# Shaping a nanobody against a stress-response A/B barrel protein

The target is a stress-response A/B barrel domain-containing protein from Bacillota.

Target sequence: MVKHIVLWKLKKAQSDNAAGIAASLRSRFKALLGIVDGLTAIDVGVNYNGGEYDLCLVADFTDKKAQEAYQTHPEHLKIKELVHQVICGRTSFDYEYTA

Starting nanobody (VHH), numbered sequentially along the chain: QVQLVESGGGLVQPGGSLRLSCVASGFTFDSNTIIIMGWFRQAPGKEREGLSRILIDPSGYTSYSDSVKGRFTISRDNAKNTVYLQMNSLKPEDTAVYYCARTNLFSFSPSEYDYWGQGTQVTVSS

All structures and binding outcomes here are predictions from modelled complexes, not measurements.

## CDR2 and the helical surface around target Ala23

What is Tyr61Leu predicted to do to complex formation with the target?

Result: Complex formation is predicted to be disfavoured. In the starting design, which is the parent sequence for now, Tyr61 of the binder's CDR2 lies against target Ala19, Gly20 and Ala23. With leucine, the binder cannot be placed reliably. These small residues probably offer a flat patch that suits tyrosine better than a branched side chain.

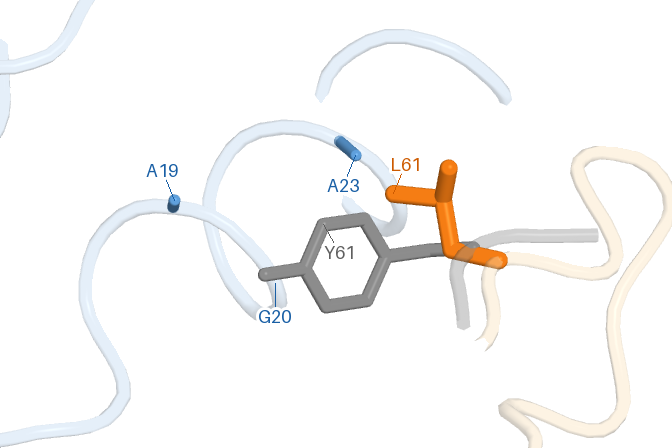
Tyr61Leu beside target Ala19, Gly20 and Ala23, with the old side chain in gray, the new one in orange and target residues in blue. The close-ups each come from a single predicted structure, whose polar contacts are dashed; the discussion ignores those that don't recur across predictions.

Would you expect Tyr61His to help this binder engage the target?

Result: No, it is expected to hinder engagement. Histidine keeps a ring, but a smaller, more polar one that may cover the target's alanine and glycine patch less well. The modelled complex is again uncertain, and Tyr61 stays.

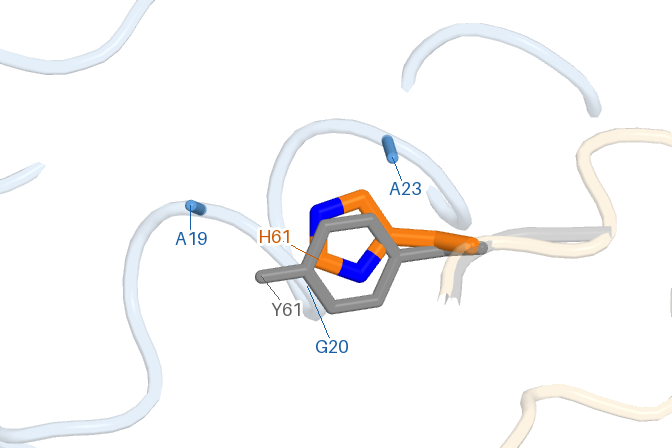
Tyr61His with target Ala19, Gly20 and Ala23.

How would you rate Pro58Lys + Tyr61His: helps, hurts or neutral?

Result: It is predicted to hurt. Binder Pro58, also in CDR2, only grazes target Ser27, and this design has no trustworthy arrangement on the target. Since Tyr61His is unfavourable alone, lysine's own effect is unknown.

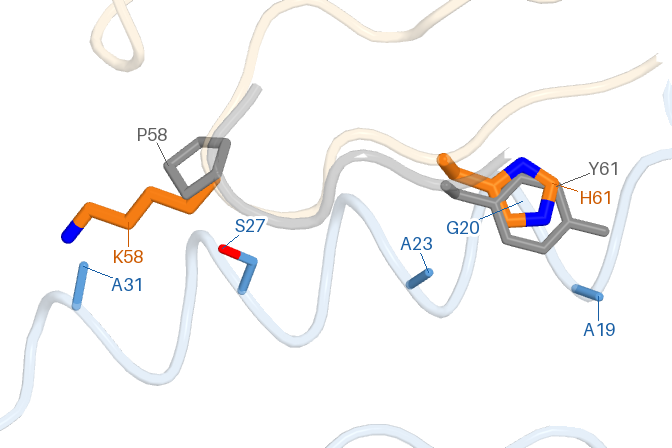
Pro58Lys + Tyr61His with target Ala19, Gly20, Ala23, Ser27 and Ala31.

Is Asp57Leu predicted to weaken binding?

Result: Yes, computed binding is weaker. Binder Asp57 rests against target Ser24 and hydrogen bonds to it. Leucine has a similar branched shape but no side-chain oxygen to accept that bond, which may be why the model finds no convincing fit. The parent sequence keeps aspartate.

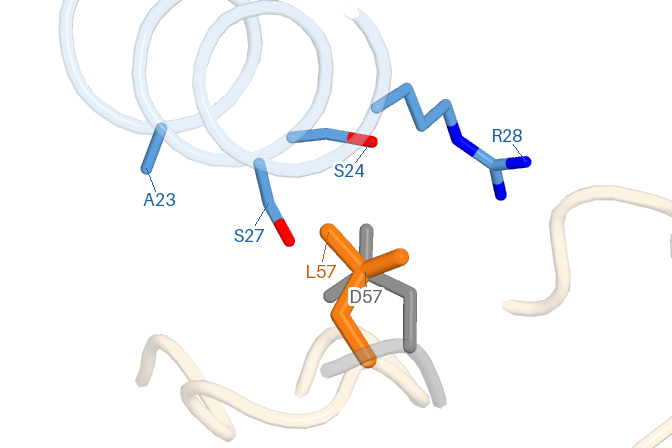
Asp57Leu laid onto the parent's pose, with target Ala23, Ser24, Ser27 and Arg28.

## Across the CDR loops

What is your best estimate: does Asn32Trp + Phe106Trp strengthen, weaken or preserve binding?

Result: It weakens binding, by this estimate. In the parent, Asn32 of CDR1 makes a backbone hydrogen bond with target Arg28, while Phe106 of CDR3 nestles against target Ile21, Ser24 and Val86. With both tryptophans, the binder's position becomes doubtful. Added bulk is a plausible cause, but either site could be responsible.

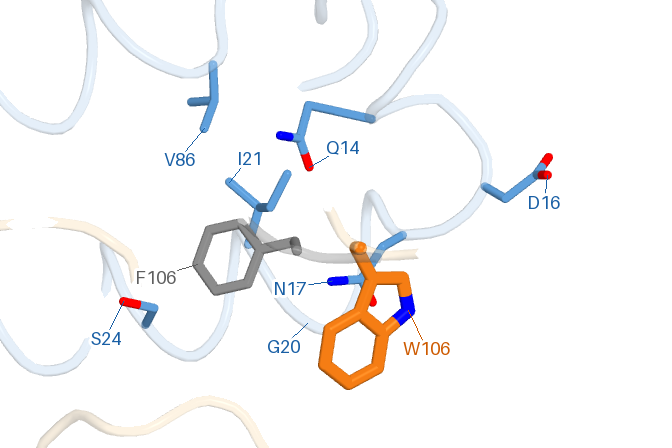
Phe106Trp among target residues including Ile21, Ser24 and Val86.

Is Thr33Glu + Pro58Gly harmful or helpful to the complex?

Result: Neither; it is predicted to be roughly neutral. Binder Thr33 in CDR1 just brushes target Arg28, and glutamate does no more, forming no salt bridge despite its opposite charge. Binder Gly58 skims target Ser27 as proline does. The parent sequence is unchanged.

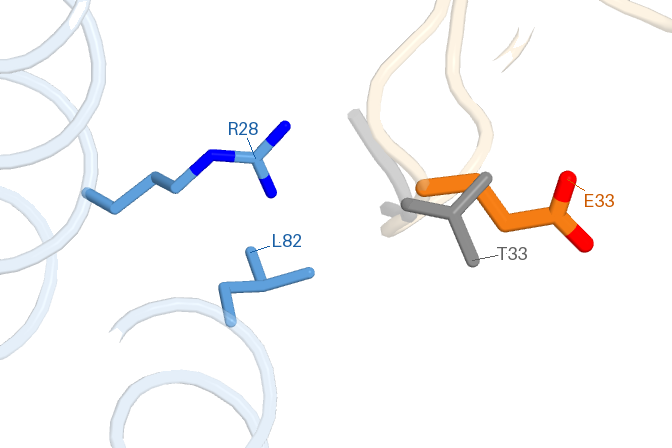
Thr33Glu with target Arg28 and Leu82.

What outcome would you predict for complex formation with Glu112Asp?

Result: Complex formation is predicted to be favoured. This CDR3 substitution shortens the side chain and keeps its charge. Neither residue has a lasting contact with the target, so the contacts do not explain the gain. Asp112 joins the parent sequence.

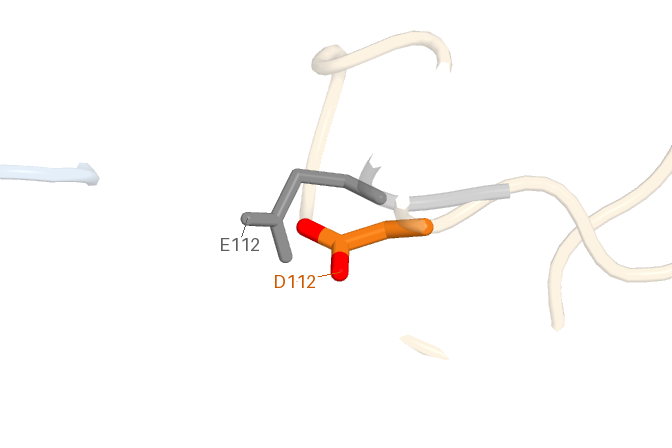
Glu112Asp, with no target residue close enough to be drawn.

Should Tyr61Phe help the binder engage the target?

Result: No, the prediction is that it hinders engagement. Phenylalanine covers target Ala19, Gly20 and Ala23 just as tyrosine does, so a ring alone is apparently not enough. The hydroxyl seems to matter, although no contact shows why, and Tyr61 is retained.

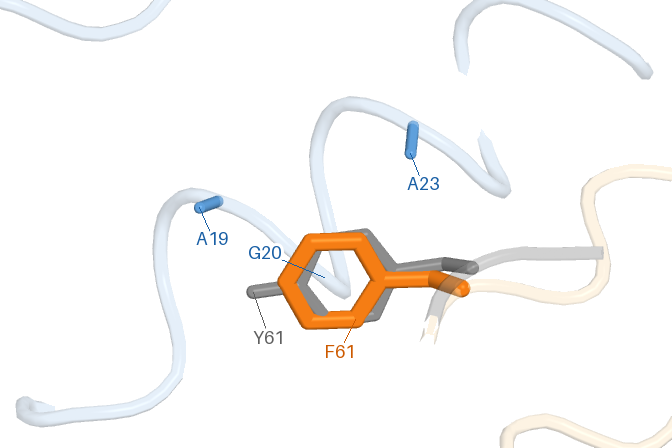
Tyr61Phe with target Ala19, Gly20 and Ala23.

Does Ile34Leu + Leu55Tyr help, hurt or make no difference?

Result: It helps, according to the model. In CDR2, binder Leu55 simply leans on target Ser24, whereas Tyr55 spans Gly20 and Ser24 and hydrogen bonds to Asn17 in a target loop. In CDR1, Ile34 sits against target Leu82, while Leu34 only lightly meets Arg28, Leu82 and Gln85.

Elsewhere, backbone hydrogen bonds appear between binder Ser31 and target Arg28 and between binder Phe106 and target Gln85. Binder Asp57 settles against target Ser24, and binder Phe108 loses its packing with target Asn17. Tyrosine's combination of ring and hydroxyl is an attractive explanation, but neither substitution is tested alone. Both are carried forward.

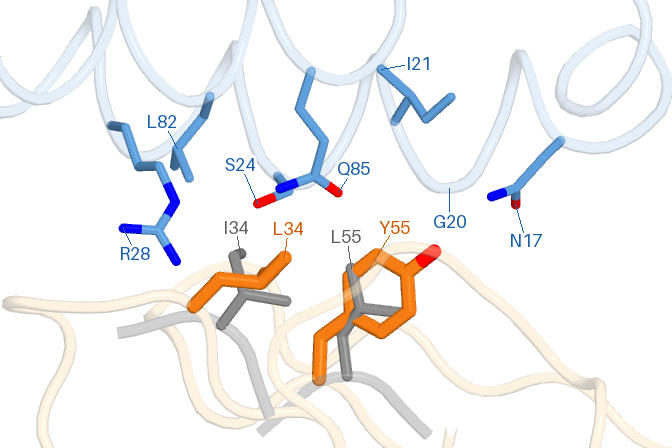
Ile34Leu + Leu55Tyr with target residues including Asn17, Gly20, Ser24, Arg28 and Leu82.

Does Ser111Glu weaken predicted binding?

Result: No, modelled binding looks unaffected. This CDR3 position makes no consistent contact as serine or glutamate, so the added charge probably has no partner on the target. The parent sequence keeps Ser111.

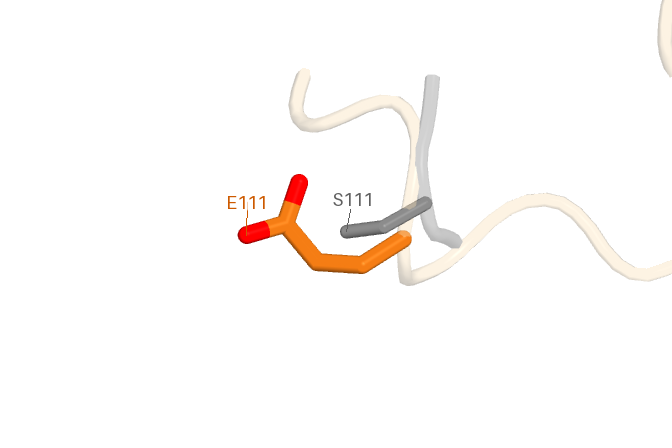
Ser111Glu, with no target residue near enough to show.

## CDR2 and CDR3 around target Ser24

Would you estimate that Ser59His strengthens, weakens or preserves binding?

Result: It weakens binding greatly, by this estimate. The small Ser59 of CDR2 fits against Ala23 on the target helix. With histidine, no dependable complex emerges, suggesting that there is little room for a ring here. Serine stays.

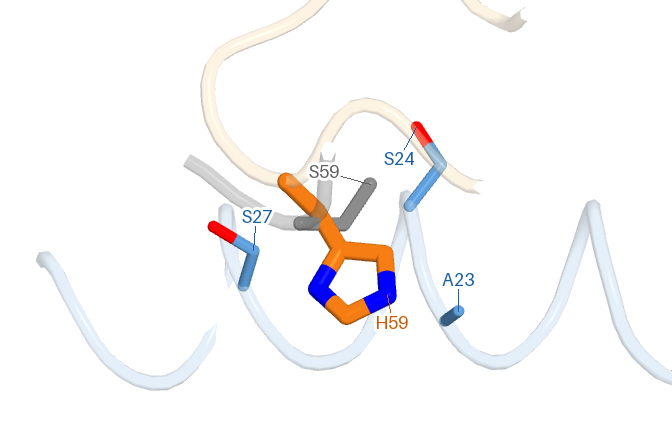
Ser59His with target Ala23, Ser24 and Ser27.

Is Thr33Glu + Phe106Leu helpful or harmful to the complex?

Result: It is predicted to be very harmful. In the parent, binder Phe106 contacts target Ile21, Ser24 and Val86 and makes backbone hydrogen bonds with Gln14 and Gln85, while binder Thr33 hardly reaches target Arg28. The new design cannot be positioned with confidence. Thr33Glu was tolerated in an earlier pairing, so losing the aromatic ring is the likelier cause, though it is not isolated here.

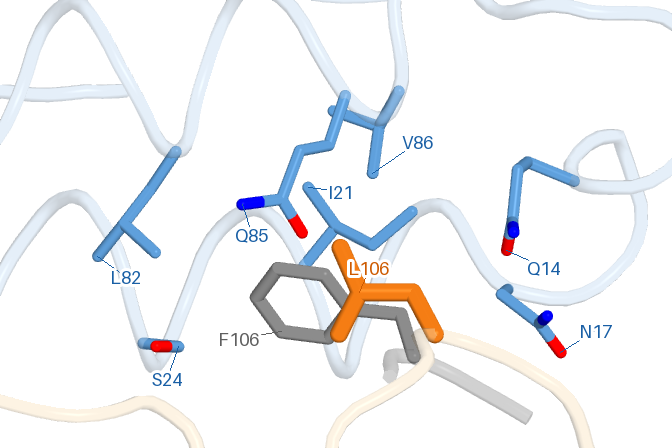
Phe106Leu among target residues including Gln14, Ile21, Ser24, Gln85 and Val86.

How is Phe106Trp alone predicted to affect complex formation?

Result: Complex formation is predicted to be strongly disfavoured. Tryptophan still meets target Ile21, Ser24 and Val86 and keeps the backbone hydrogen bond with Gln14, but the one with Gln85 disappears. The larger ring may push CDR3 out of its preferred position. Phe106 remains.

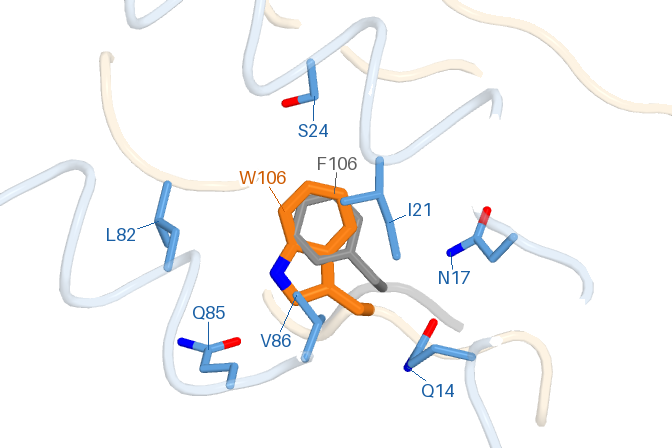
Phe106Trp among target residues including Gln14, Ile21, Ser24, Gln85 and Val86.

Would you expect Asp57Glu + Ser59Asn to help engagement?

Result: No, it is expected to hinder engagement severely. In this parent, binder Asp57 forms a salt bridge with target Arg28 besides touching and hydrogen bonding to Ser24, and binder Ser59 abuts target Ala23. Both replacements stay polar but are larger, and the binder's placement becomes unreliable. This stretch of CDR2 seems sensitive to size, though the two effects cannot be separated.

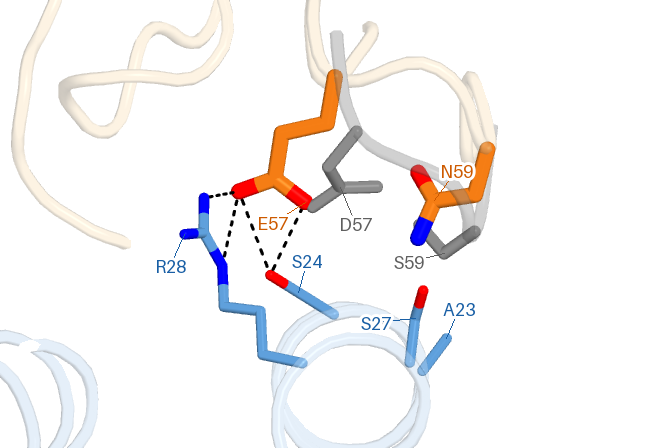
Asp57Glu + Ser59Asn with target Ala23, Ser24, Ser27 and Arg28.

## The rim near target Ser27 and Asn17

How does Pro58Gly rate on its own: helps, hurts or neutral?

Result: It is predicted to help. Glycine, like proline, makes only glancing contact with target Ser27, and binder Asp57 loses its packing against target Ser24, so the contacts offer no clear reason. A more flexible CDR2 backbone is one possibility. The earlier neutral design with Gly58 also carried Thr33Glu and had a different parent, either of which could mask a benefit. Gly58 enters the parent sequence.

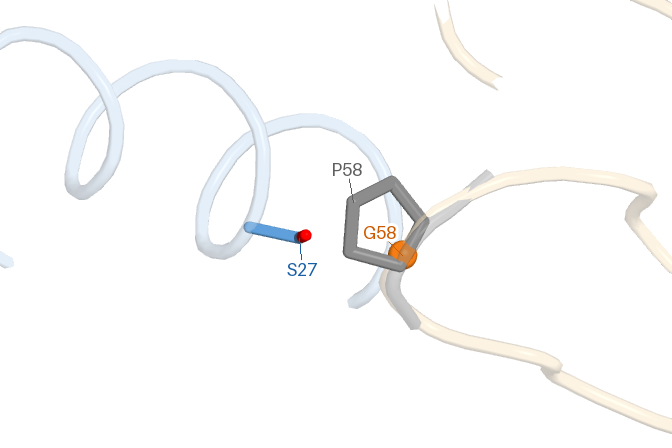
Pro58Gly with target Ser27.

Is Phe108Thr + Pro110Glu expected to weaken binding?

Result: No, it strengthens predicted binding. Neither CDR3 residue holds a steady contact in the parent. Afterwards, binder Thr108 just reaches target Asn17, and Glu110 remains unengaged. Further away, binder Asp57 gains packing against target Ser24 and Arg28, while binder Leu105 loses it with target Gln85. The benefit may be indirect and cannot be assigned to either substitution. Both are kept.

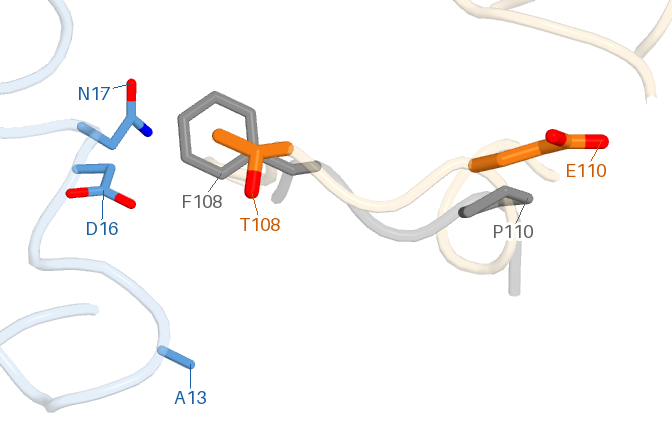
Phe108Thr + Pro110Glu with target Ala13, Asp16 and Asn17.

## Along the target helix from Ile21 to Arg28

By your best estimate, does Phe106Tyr strengthen, weaken or preserve binding?

Result: It preserves binding, by this estimate. Tyrosine keeps the contacts with target Ile21, Ser24 and Val86 and the backbone hydrogen bonds with Gln14 and Gln85. It adds a hydrogen bond to target Ser24, and binder Leu105 returns to target Gln85. The new bond may only repay the cost of taking a hydroxyl out of water. The parent sequence keeps phenylalanine.

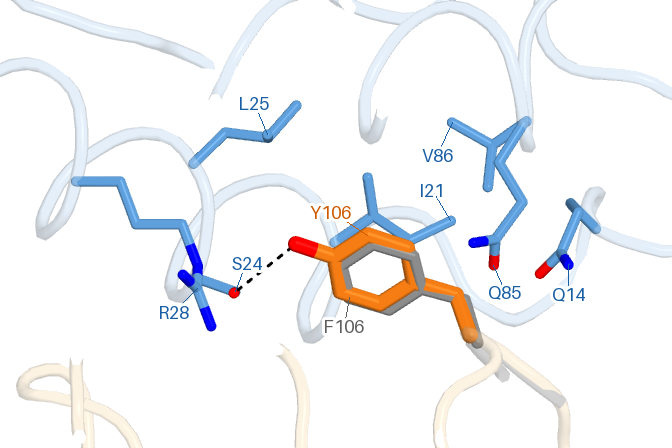
Phe106Tyr among target residues including Gln14, Ile21, Ser24, Gln85 and Val86.

Does Asn32Tyr + Ser59Arg harm or help the complex?

Result: It is predicted to do substantial harm. Binder Tyr32 retains the backbone hydrogen bond that asparagine makes with target Arg28. Binder Arg59, however, has no stable contact, whereas Ser59 sits against target Ala23 and makes a backbone hydrogen bond with Ser27. Together with Ser59His, this points to bulk at position 59, although Tyr32 may contribute. Neither substitution is kept.

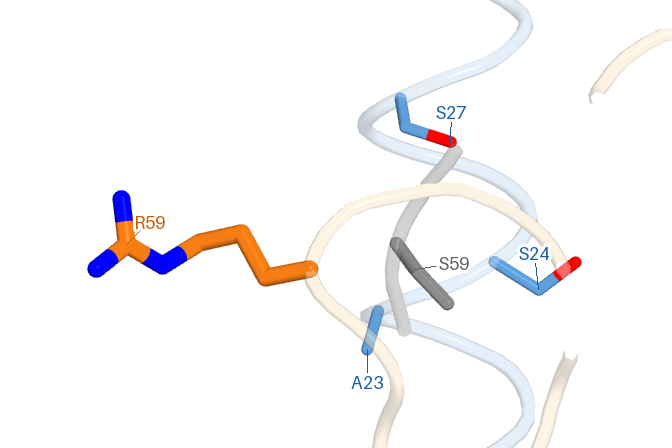
Ser59Arg with target Ala23, Ser24 and Ser27.

## The whole interface

The best design carries Ile34Leu + Leu55Tyr + Pro58Gly + Phe108Thr + Pro110Glu + Glu112Asp. It is predicted to bind far better than the starting nanobody, and its interface is modelled with confidence.

Best sequence: QVQLVESGGGLVQPGGSLRLSCVASGFTFDSNTLIIMGWFRQAPGKEREGLSRIYIDGSGYTSYSDSVKGRFTISRDNAKNTVYLQMNSLKPEDTAVYYCARTNLFSTSESDYDYWGQGTQVTVSS

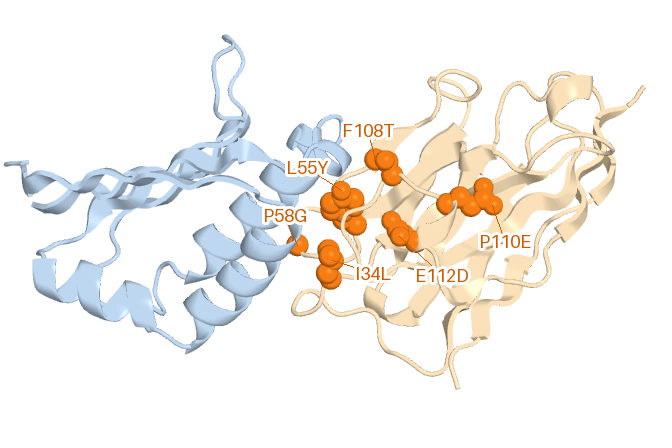
The whole final complex, with the target in pale blue, the binder in pale orange and side chains that differ from the start as orange spheres.

What does this target want from a binder? The predictions favour aromatic side chains along its helical surface. Binder position 61 prefers tyrosine over leucine, histidine or phenylalanine against target Ala19, Gly20 and Ala23. Binder Tyr55, favoured together with Leu34, covers target Gly20 and Ser24 and bonds to Asn17. Binder position 106 does best with phenylalanine or tyrosine against target Ile21, Ser24 and Val86.

Within CDR2, the predictions also favour short side chains: Asp57 to engage target Ser24 and Arg28, glycine at 58, and Ser59 against target Ala23. CDR1 holds target Arg28 through backbone hydrogen bonds at binder positions 31 to 33, and adding an acid at 33 shows no benefit in the pairs tried. Binder Asp112 and the Thr108 and Glu110 pair are favoured despite having little or no direct contact.

The predictions argue against enlarging binder position 59, replacing Tyr61 or Asp57, and putting tryptophan, or probably leucine, at 106.